The target is a bacterial superoxide dismutase.

Target sequence: MSYTLPSLPYAYDALEPHFDKQTMEIHHTKHHQTYVNNANAALESLPEFANLPVEELITKLDQLPADKKTVLRNNAGGHANHSLFWKGLKKRHHPAG

Starting minibinder sequence: MEIELLRKTESKDALIVRFRVKDGNKEIIGTIVRDFKKKVFTIYYKGRSVSMPYDPKVSPKFQLLMFFFAFLRRNGLDVEVYDLVEFIQMI

Structure prediction before any mutation:
């Protein structure tokens, strides 16, 4: 099973004027996607970990082979952090005012 | 929800921020370190730390916002991203 880039339930301008639309778009479409791709690549040789939800995988980093520990910490961690971040943005669901 | 900057120290090598976040009955006091040379964010809390490398070319404050949000949520504070934006912009 491979991780995938989650779709966003809101627009990229959700944090304007503090962070511009382009910044959010780059972090979703490029940075988060890169974390997903790299985590999946590292998990190809680790079938016992490949089916774990990312939030569970990052609690088990000490059980990983030494040569996979850093790459999965950074990339599965990045995927997990970005996924949680997008869910933590709720302002677009409120009426204006 | 309350976020306080307790101390900010900046040198050529690092930005060090002591913070307090309080949300109802839950409170976290910790330290954020931005290492300018290694390009790593570290958060220290209760004798533990978590680190995340960052890209200085792509909005380091946005990367810190994401990292800090994830840290707070995983340590039991039910914050929203919007609660943190002004604090992150201030530091």
């Amino acid at each position: 099973m491979s991780y995938t880039l989650p779709s966003l339930p809101y627009a990229y301008d959700a944090l304007e004027p503090h962070f511009d639309k382009q910044t959010m778009e780059i972090h979703h479409t490029k940075h988060h996607q890169t974390y997903v791709n790299n985590a999946n690549a590292a998990l190809e040789s680790l079938p016992e970990f490949a089916n774990l939800p990312v939030e569970e995988l990052i609690t088990k980093l000490d059980q990983l082979p030494a040569d996979k520990k850093t790459v999965l910490r950074n990339n599965a961690g990045g995927h997990a952090n970005h996924s949680l971040f997008w869910k933590g943005l709720k302002k677009r669901h409120h009426p204006a005012g | 929800m309350e976020i306080e900057l307790l101390r900010k120290t900046e040198s050529k090598d690092a930005l060090i921020v002591r913070f307090r976040v309080k949300d109802g009955n839950k409170e976290i006091i910790g330290t954020i370190v931005r290492d300018f040379k290694k390009k790593v964010f570290t958060i220290y809390y209760k004798g533990r730390s978590v680190s995340m490398p960052y890209d200085p070319k792509v909005s380091p404050k946005f990367q810190l916002l994401m990292f800090f949000f994830a840290f707070l949520r995983r340590n039991g504070l039910d914050v929203e991203v919007y609660d943190l934006v002004e604090f992150i912009q201030m530091i």

All structures and outcomes described here are computed predictions, not measurements.

## Mutant 1

The binder changes are Arg73Leu, Arg74Gly and Glu80Arg. Both arginines sit in the binder's first helix against target Leu84, and Arg74 also forms a salt bridge with target Glu55 and a hydrogen bond to Asn81. Loop residue Glu80 touches target Lys90.

The mutant ranks worse than the start, which remains the working design. It cannot be placed reliably on the target. Losing Arg74's polar contacts is a plausible cause, though no change is isolated.

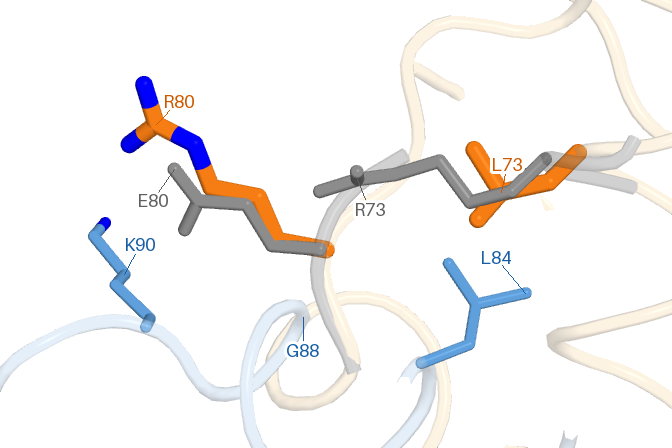
Glu80Arg and Arg73Leu, with old side chains gray, new ones orange, and target Leu84, Gly88 and Lys90 blue. Dashes in these pictures mark polar contacts in a single prediction; the text counts only contacts that most of the models share.

## Mutant 2

Arg73Ala, Arg74Glu and Glu80Lys replace the same binder residues, which contact target Glu55, Asn81, Leu84 and Lys90.

This set ranks far lower and is dropped. Its binding geometry is uncertain, but Glu74 may repel target Glu55, which the arginine attracts.

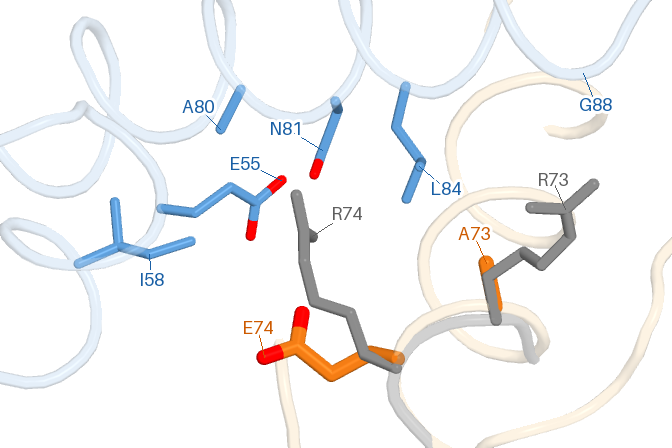
Arg74Glu and Arg73Ala, overlaid on the earlier pose, near target Glu55, Asn81 and Leu84.

## Mutant 3

Val40Thr alters a binder strand residue with no lasting target contact. Glu80Ser replaces the partner of target Lys90, and Tyr82Phe alters a second-helix ring resting on target Leu15.

The ranking is about the same, and none is kept. Ser80 only grazes target Gly88, while Phe82 meets target Leu15, Leu89 and Lys91. Glu80's charge appears dispensable in this combination.

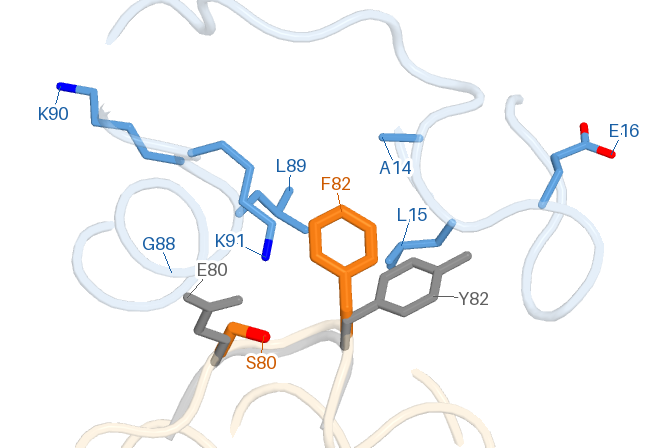
Tyr82Phe and Glu80Ser beside target Leu15, Gly88, Leu89, Lys90 and Lys91.

## Mutant 4

This mutant combines Phe69Met, Ala70Ser and Glu86Thr. In the binder's first helix, Phe69 covers target Leu84, Phe85 and Gly88, and Ala70 touches target Asn81. Second-helix Glu86 brushes target His18.

It ranks far worse and is set aside, with no dependable placement. A flexible methionine may cover this nonpolar patch less well than a ring, although the other changes could contribute.

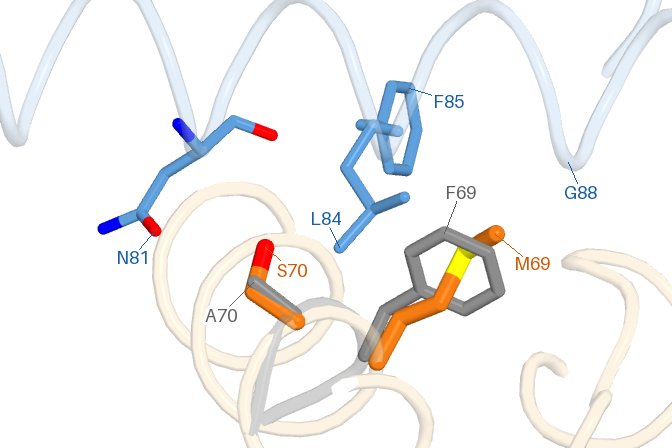
Phe69Met and Ala70Ser with target Asn81, Leu84, Phe85 and Gly88.

## Mutant 5

Tyr82Phe, now alone, removes the hydroxyl from the binder ring that touches target Leu15.

The result ranks roughly level, so tyrosine stays. Phe82 contacts target Leu15, Leu89 and His93, suggesting that the ring packs adequately without its hydroxyl.

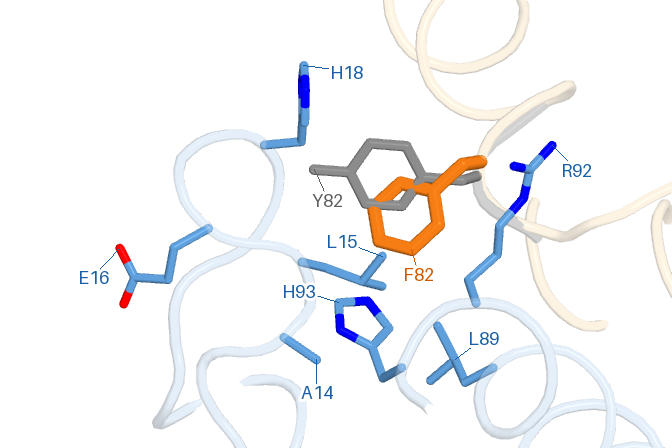
Tyr82Phe among target Leu15, Leu89, Arg92 and His93.

## Mutant 6

Phe62Thr shrinks a residue in the binder's first helix that nestles among target Phe19, Thr23, Met24, His27 and Phe85.

Threonine ranks lower and is not adopted. It still reaches target Phe19, Thr23 and His27 but loses Met24 and Phe85. It is probably too short and polar to fill this largely hydrophobic pocket.

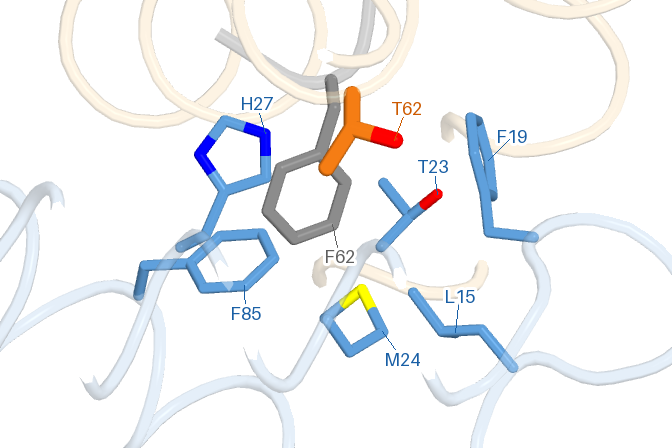
Phe62Thr with target Phe19, Thr23, Met24, His27 and Phe85.

## Mutant 7

Val81Pro, Tyr82Phe and Gln89Leu all lie in the binder's second helix. Val81 touches target Leu15, Phe85 and Leu89 and shares a backbone hydrogen bond with Gly88. Tyr82 meets target Leu15, while Gln89 touches target Phe19 and hydrogen-bonds to the His18 backbone.

The trio ranks far lower and is discarded. No trustworthy complex emerges. Since Tyr82Phe alone is neutral, suspicion falls on proline, which lacks a backbone NH, and leucine, whose side chain cannot hydrogen-bond.

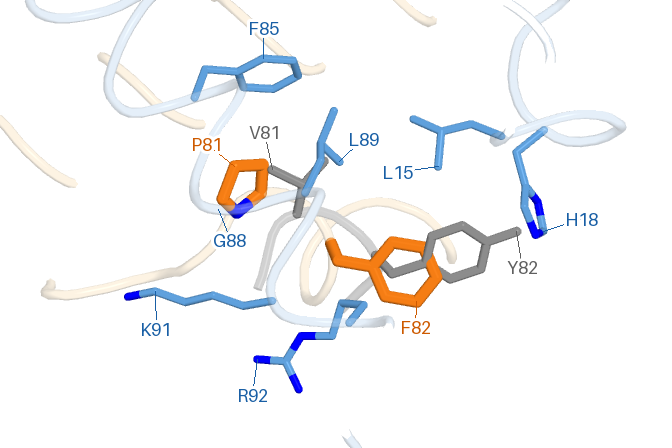
Tyr82Phe and Val81Pro near target Leu15, Phe85, Gly88 and Leu89.

## Mutant 8

Phe62Tyr adds a hydroxyl to the binder ring lying among target Phe19, Thr23, Met24, His27 and Phe85.

The ranking hardly moves, and phenylalanine stays. Tyr62 keeps those partners and adds target Leu15, so the pocket seems to tolerate a hydroxyl when the bulk is preserved.

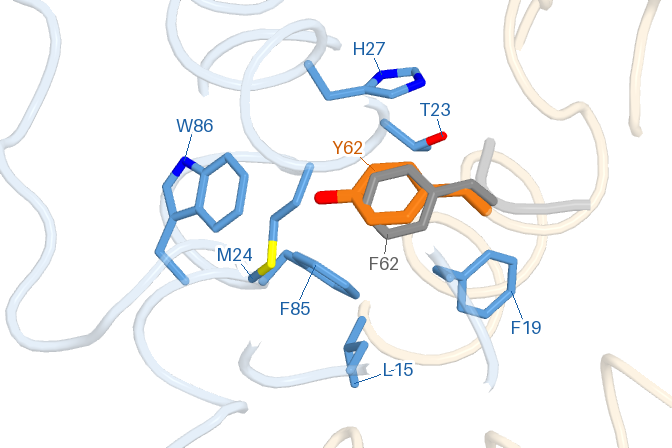
Phe62Tyr among target Leu15, Phe19, Met24, His27 and Phe85.

## Mutant 9

Ser59Asn enlarges a binder loop residue that skims target Phe19 and Thr23.

It ranks about even with the working design and is not retained. Asn59 rests against target Phe19, a contact that apparently adds little.

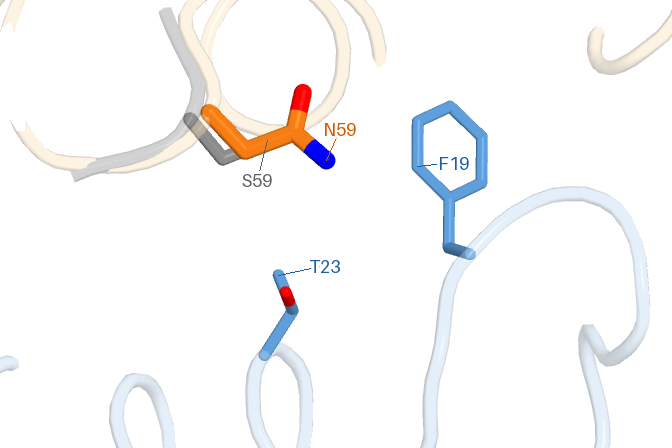
Ser59Asn beside target Phe19 and Thr23.

## Mutant 10

Met66Ile puts a branched side chain in the binder's first helix, where methionine contacts target His82, Phe85 and Trp86.

The mutant ranks far better and becomes the working design. Ile66 keeps target His82 and Phe85 and trades Trp86 for Asn81. That exchange hardly explains so large a gain; a compact, less flexible hydrophobic group may fit more snugly.

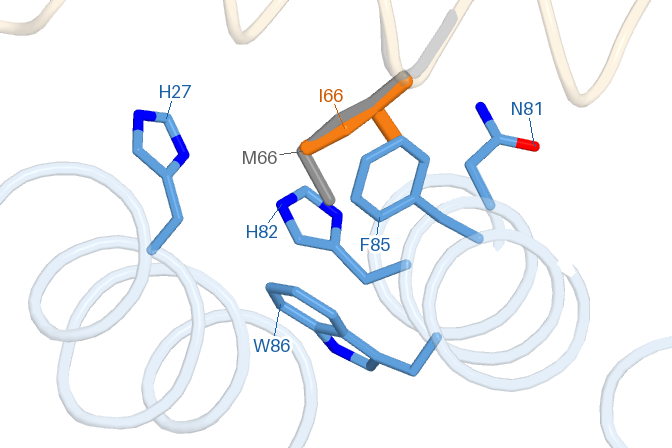
Met66Ile with target Asn81, His82, Phe85 and Trp86.

## Mutant 11

Ile66Pro replaces the binder isoleucine lying against target Asn81, His82 and Phe85.

Proline ranks far worse, so isoleucine stays. Pro66 retains target His82 and Phe85 but loses Asn81, and it probably strains the binder helix. A new salt bridge from binder Glu80 to target Arg92 does not compensate.

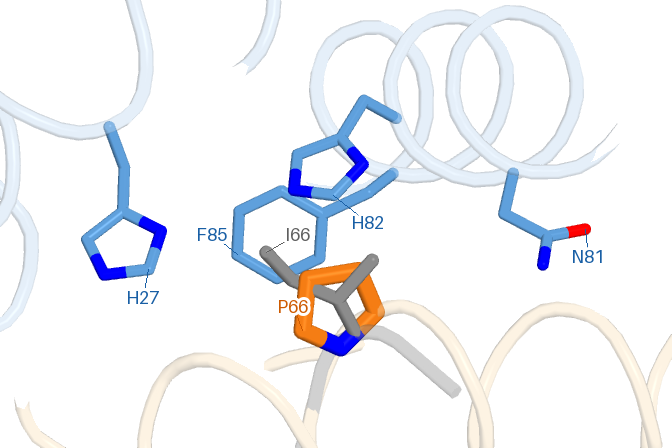
Ile66Pro with target His27, Asn81, His82 and Phe85.

## Mutant 12

Met52Gln, Phe62Leu and Phe69Tyr come together. Binder strand residue Met52 scarcely reaches target Asn81. Phe62 fills its pocket, now including target Leu15 and Trp86, and Phe69 covers target Leu84, Phe85 and Gly88.

The combination ranks higher, and all three changes carry forward. Gln52 hydrogen-bonds to the backbone of target Asn74, Leu62 retains target Phe19, Met24, His27 and Phe85, and Tyr69 keeps target Leu84 and Phe85. Leucine preserves pocket contacts that threonine loses, and the new hydrogen bond may help, but no single change can be credited.

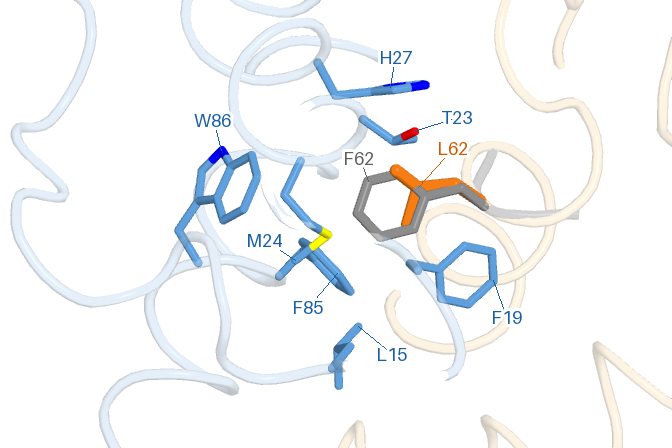
Phe62Leu among target Phe19, Met24, His27 and Phe85.

## Mutant 13

The binder receives Ser59Asn, Leu62Phe and Ile66Glu. Ser59 lightly touches target Phe19, Thr23 and His27, Leu62 occupies the neighbouring pocket, and Ile66 meets target Asn81, His82 and Phe85.

Ranking far lower, this mutant is dropped. Asn59 and Phe62 both pack more extensively, and Glu66 hydrogen-bonds to target His82. Because Asn59 and Phe62 are tolerated earlier, the likeliest cost is burying a charge beside target Phe85.

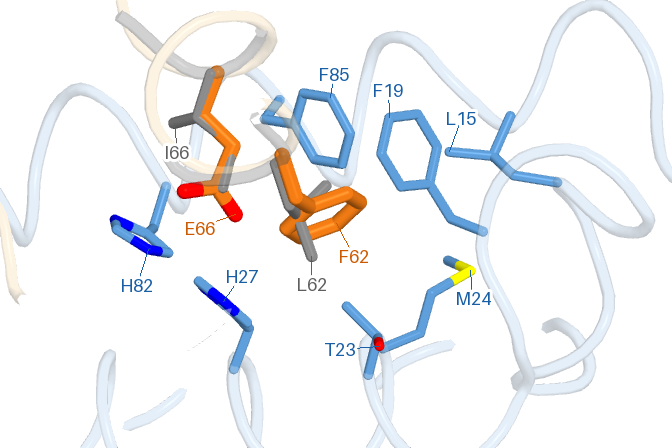
Leu62Phe and Ile66Glu near target Phe19, His27, His82 and Phe85.

## Mutant 14

Here the changes are Val58Asp, Leu62Phe and Ile91Asn. Binder loop residue Val58 leans on target His27 and His31, and Leu62 on target Phe19, Met24, His27 and Phe85. The binder's terminal Ile91 makes no persistent contact.

This mutant ranks better and becomes the working design. Asp58 forms a salt bridge with target Lys30, a hydrogen bond to His31 and a backbone hydrogen bond to His27. Phe62 regains target Leu15, Thr23 and Trp86, while Asn91 stays unengaged. Charge pairing and fuller packing could both contribute.

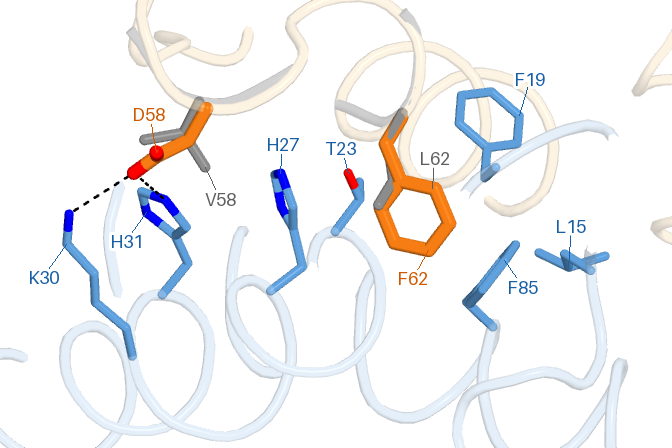
Leu62Phe and Val58Asp with target Phe19, His27, Lys30, His31 and Phe85.

## Mutant 15

Asp58Ser, Ile66Tyr and Tyr82Trp span the binder's interface. Asp58 engages target His27, Lys30 and His31, and Ile66 target Asn81, His82 and Phe85. Tyr82 now touches target Leu15, Leu89 and Arg92 and hydrogen-bonds to His93 and the Ala14 backbone.

Together they rank far worse, and none is kept. Ser58 loses the salt bridge and Trp82 the tyrosine's hydrogen bonds. Tyr66 hydrogen-bonds to target Tyr35 but may crowd its site. Any of these could explain the fall.

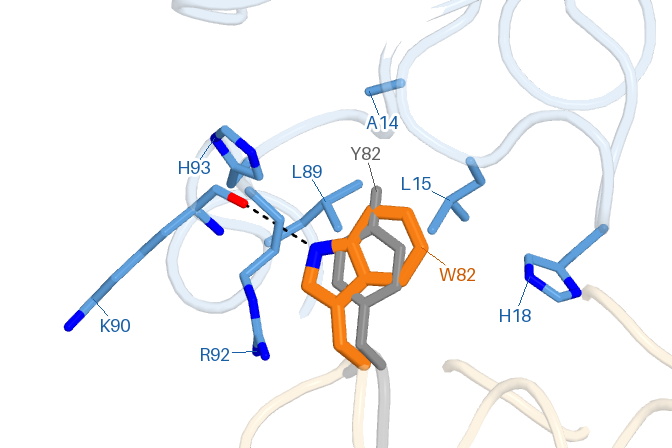
Tyr82Trp beside target Ala14, Leu15, Leu89, Arg92 and His93.

## Mutant 16

This mutant carries Lys61Met, Ile66Arg and Gln89Val. Binder Lys61 and Gln89 both touch target Phe19, with Gln89 also bonding to the target His18 backbone. Ile66 lies on target Asn81, His82 and Phe85.

It ranks far lower, leaving the working design unchanged. Its contacts cannot be assigned reliably. A long, charged residue at 66 probably fits poorly, and losing Gln89's hydrogen bond may add to the cost.

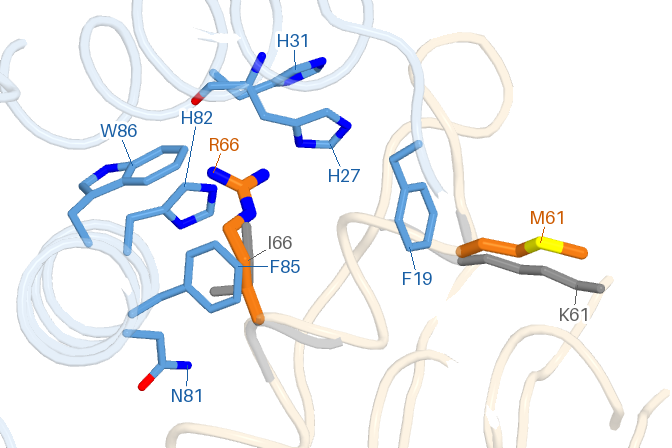
Ile66Arg and Lys61Met, overlaid on the earlier pose, near target Phe19, His82 and Phe85.

## Mutant 17

Phe62Met, Ala70Met and Val85Tyr alter both binder helices. Phe62 fills the pocket around target Phe19 and Phe85, Ala70 touches target Asn81, and Val85 touches target His18.

The set ranks far worse and is not adopted. The modelled arrangement is too uncertain to interpret, but enlarging two small contact residues may hold the surfaces apart, and methionine may replace the ring poorly.

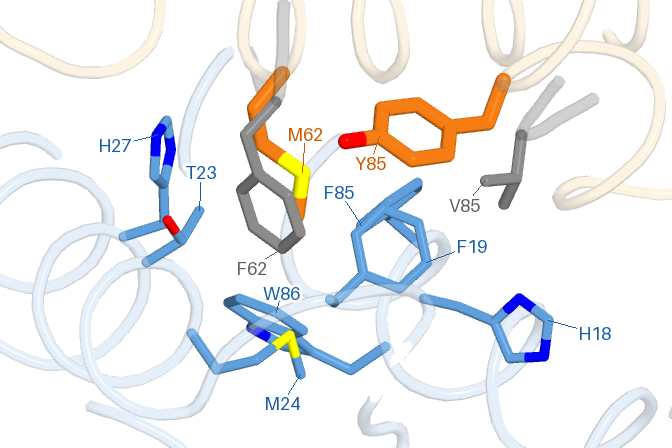
Phe62Met and Val85Tyr near target His18, Phe19, His27 and Phe85.

## What this target wants

The best design is mutant 14, which ranks far higher than the start and has a confidently predicted interface. It carries Met52Gln, Val58Asp, Met66Ile, Phe69Tyr and Ile91Asn.

Final sequence: MEIELLRKTESKDALIVRFRVKDGNKEIIGTIVRDFKKKVFTIYYKGRSVSQPYDPKDSPKFQLLIFFYAFLRRNGLDVEVYDLVEFIQMN

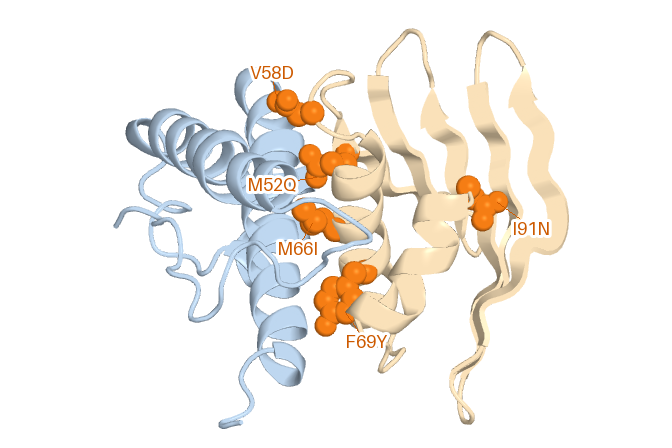
The final complex, with the target pale blue, the binder pale orange and side chains differing from the start as orange spheres.

The predictions favor a hydrophobic binder helix laid across target Phe19, His82 and Phe85. Isoleucine at binder position 66 is the clearest preference and the only gain traced to a single change. Position 62 suits a large hydrophobic residue: phenylalanine and tyrosine rank alike, and leucine serves in combination. Binder Leu65, an aromatic ring at 69, Val81 and tyrosine or phenylalanine at 82 extend this surface.

Around it, the favored design pairs binder Asp58 with target Lys30 and His31, Arg74 with target Glu55, Gln52 with target Asn81, and Gln89 with the target His18 backbone. Support for these comes only from combined changes.

The predictions disfavor threonine at binder position 62 and proline at 66. Less certainly, they argue against charged or bulky residues at 66, proline at 81, losing Arg74, and enlarging Ala70 or Val85.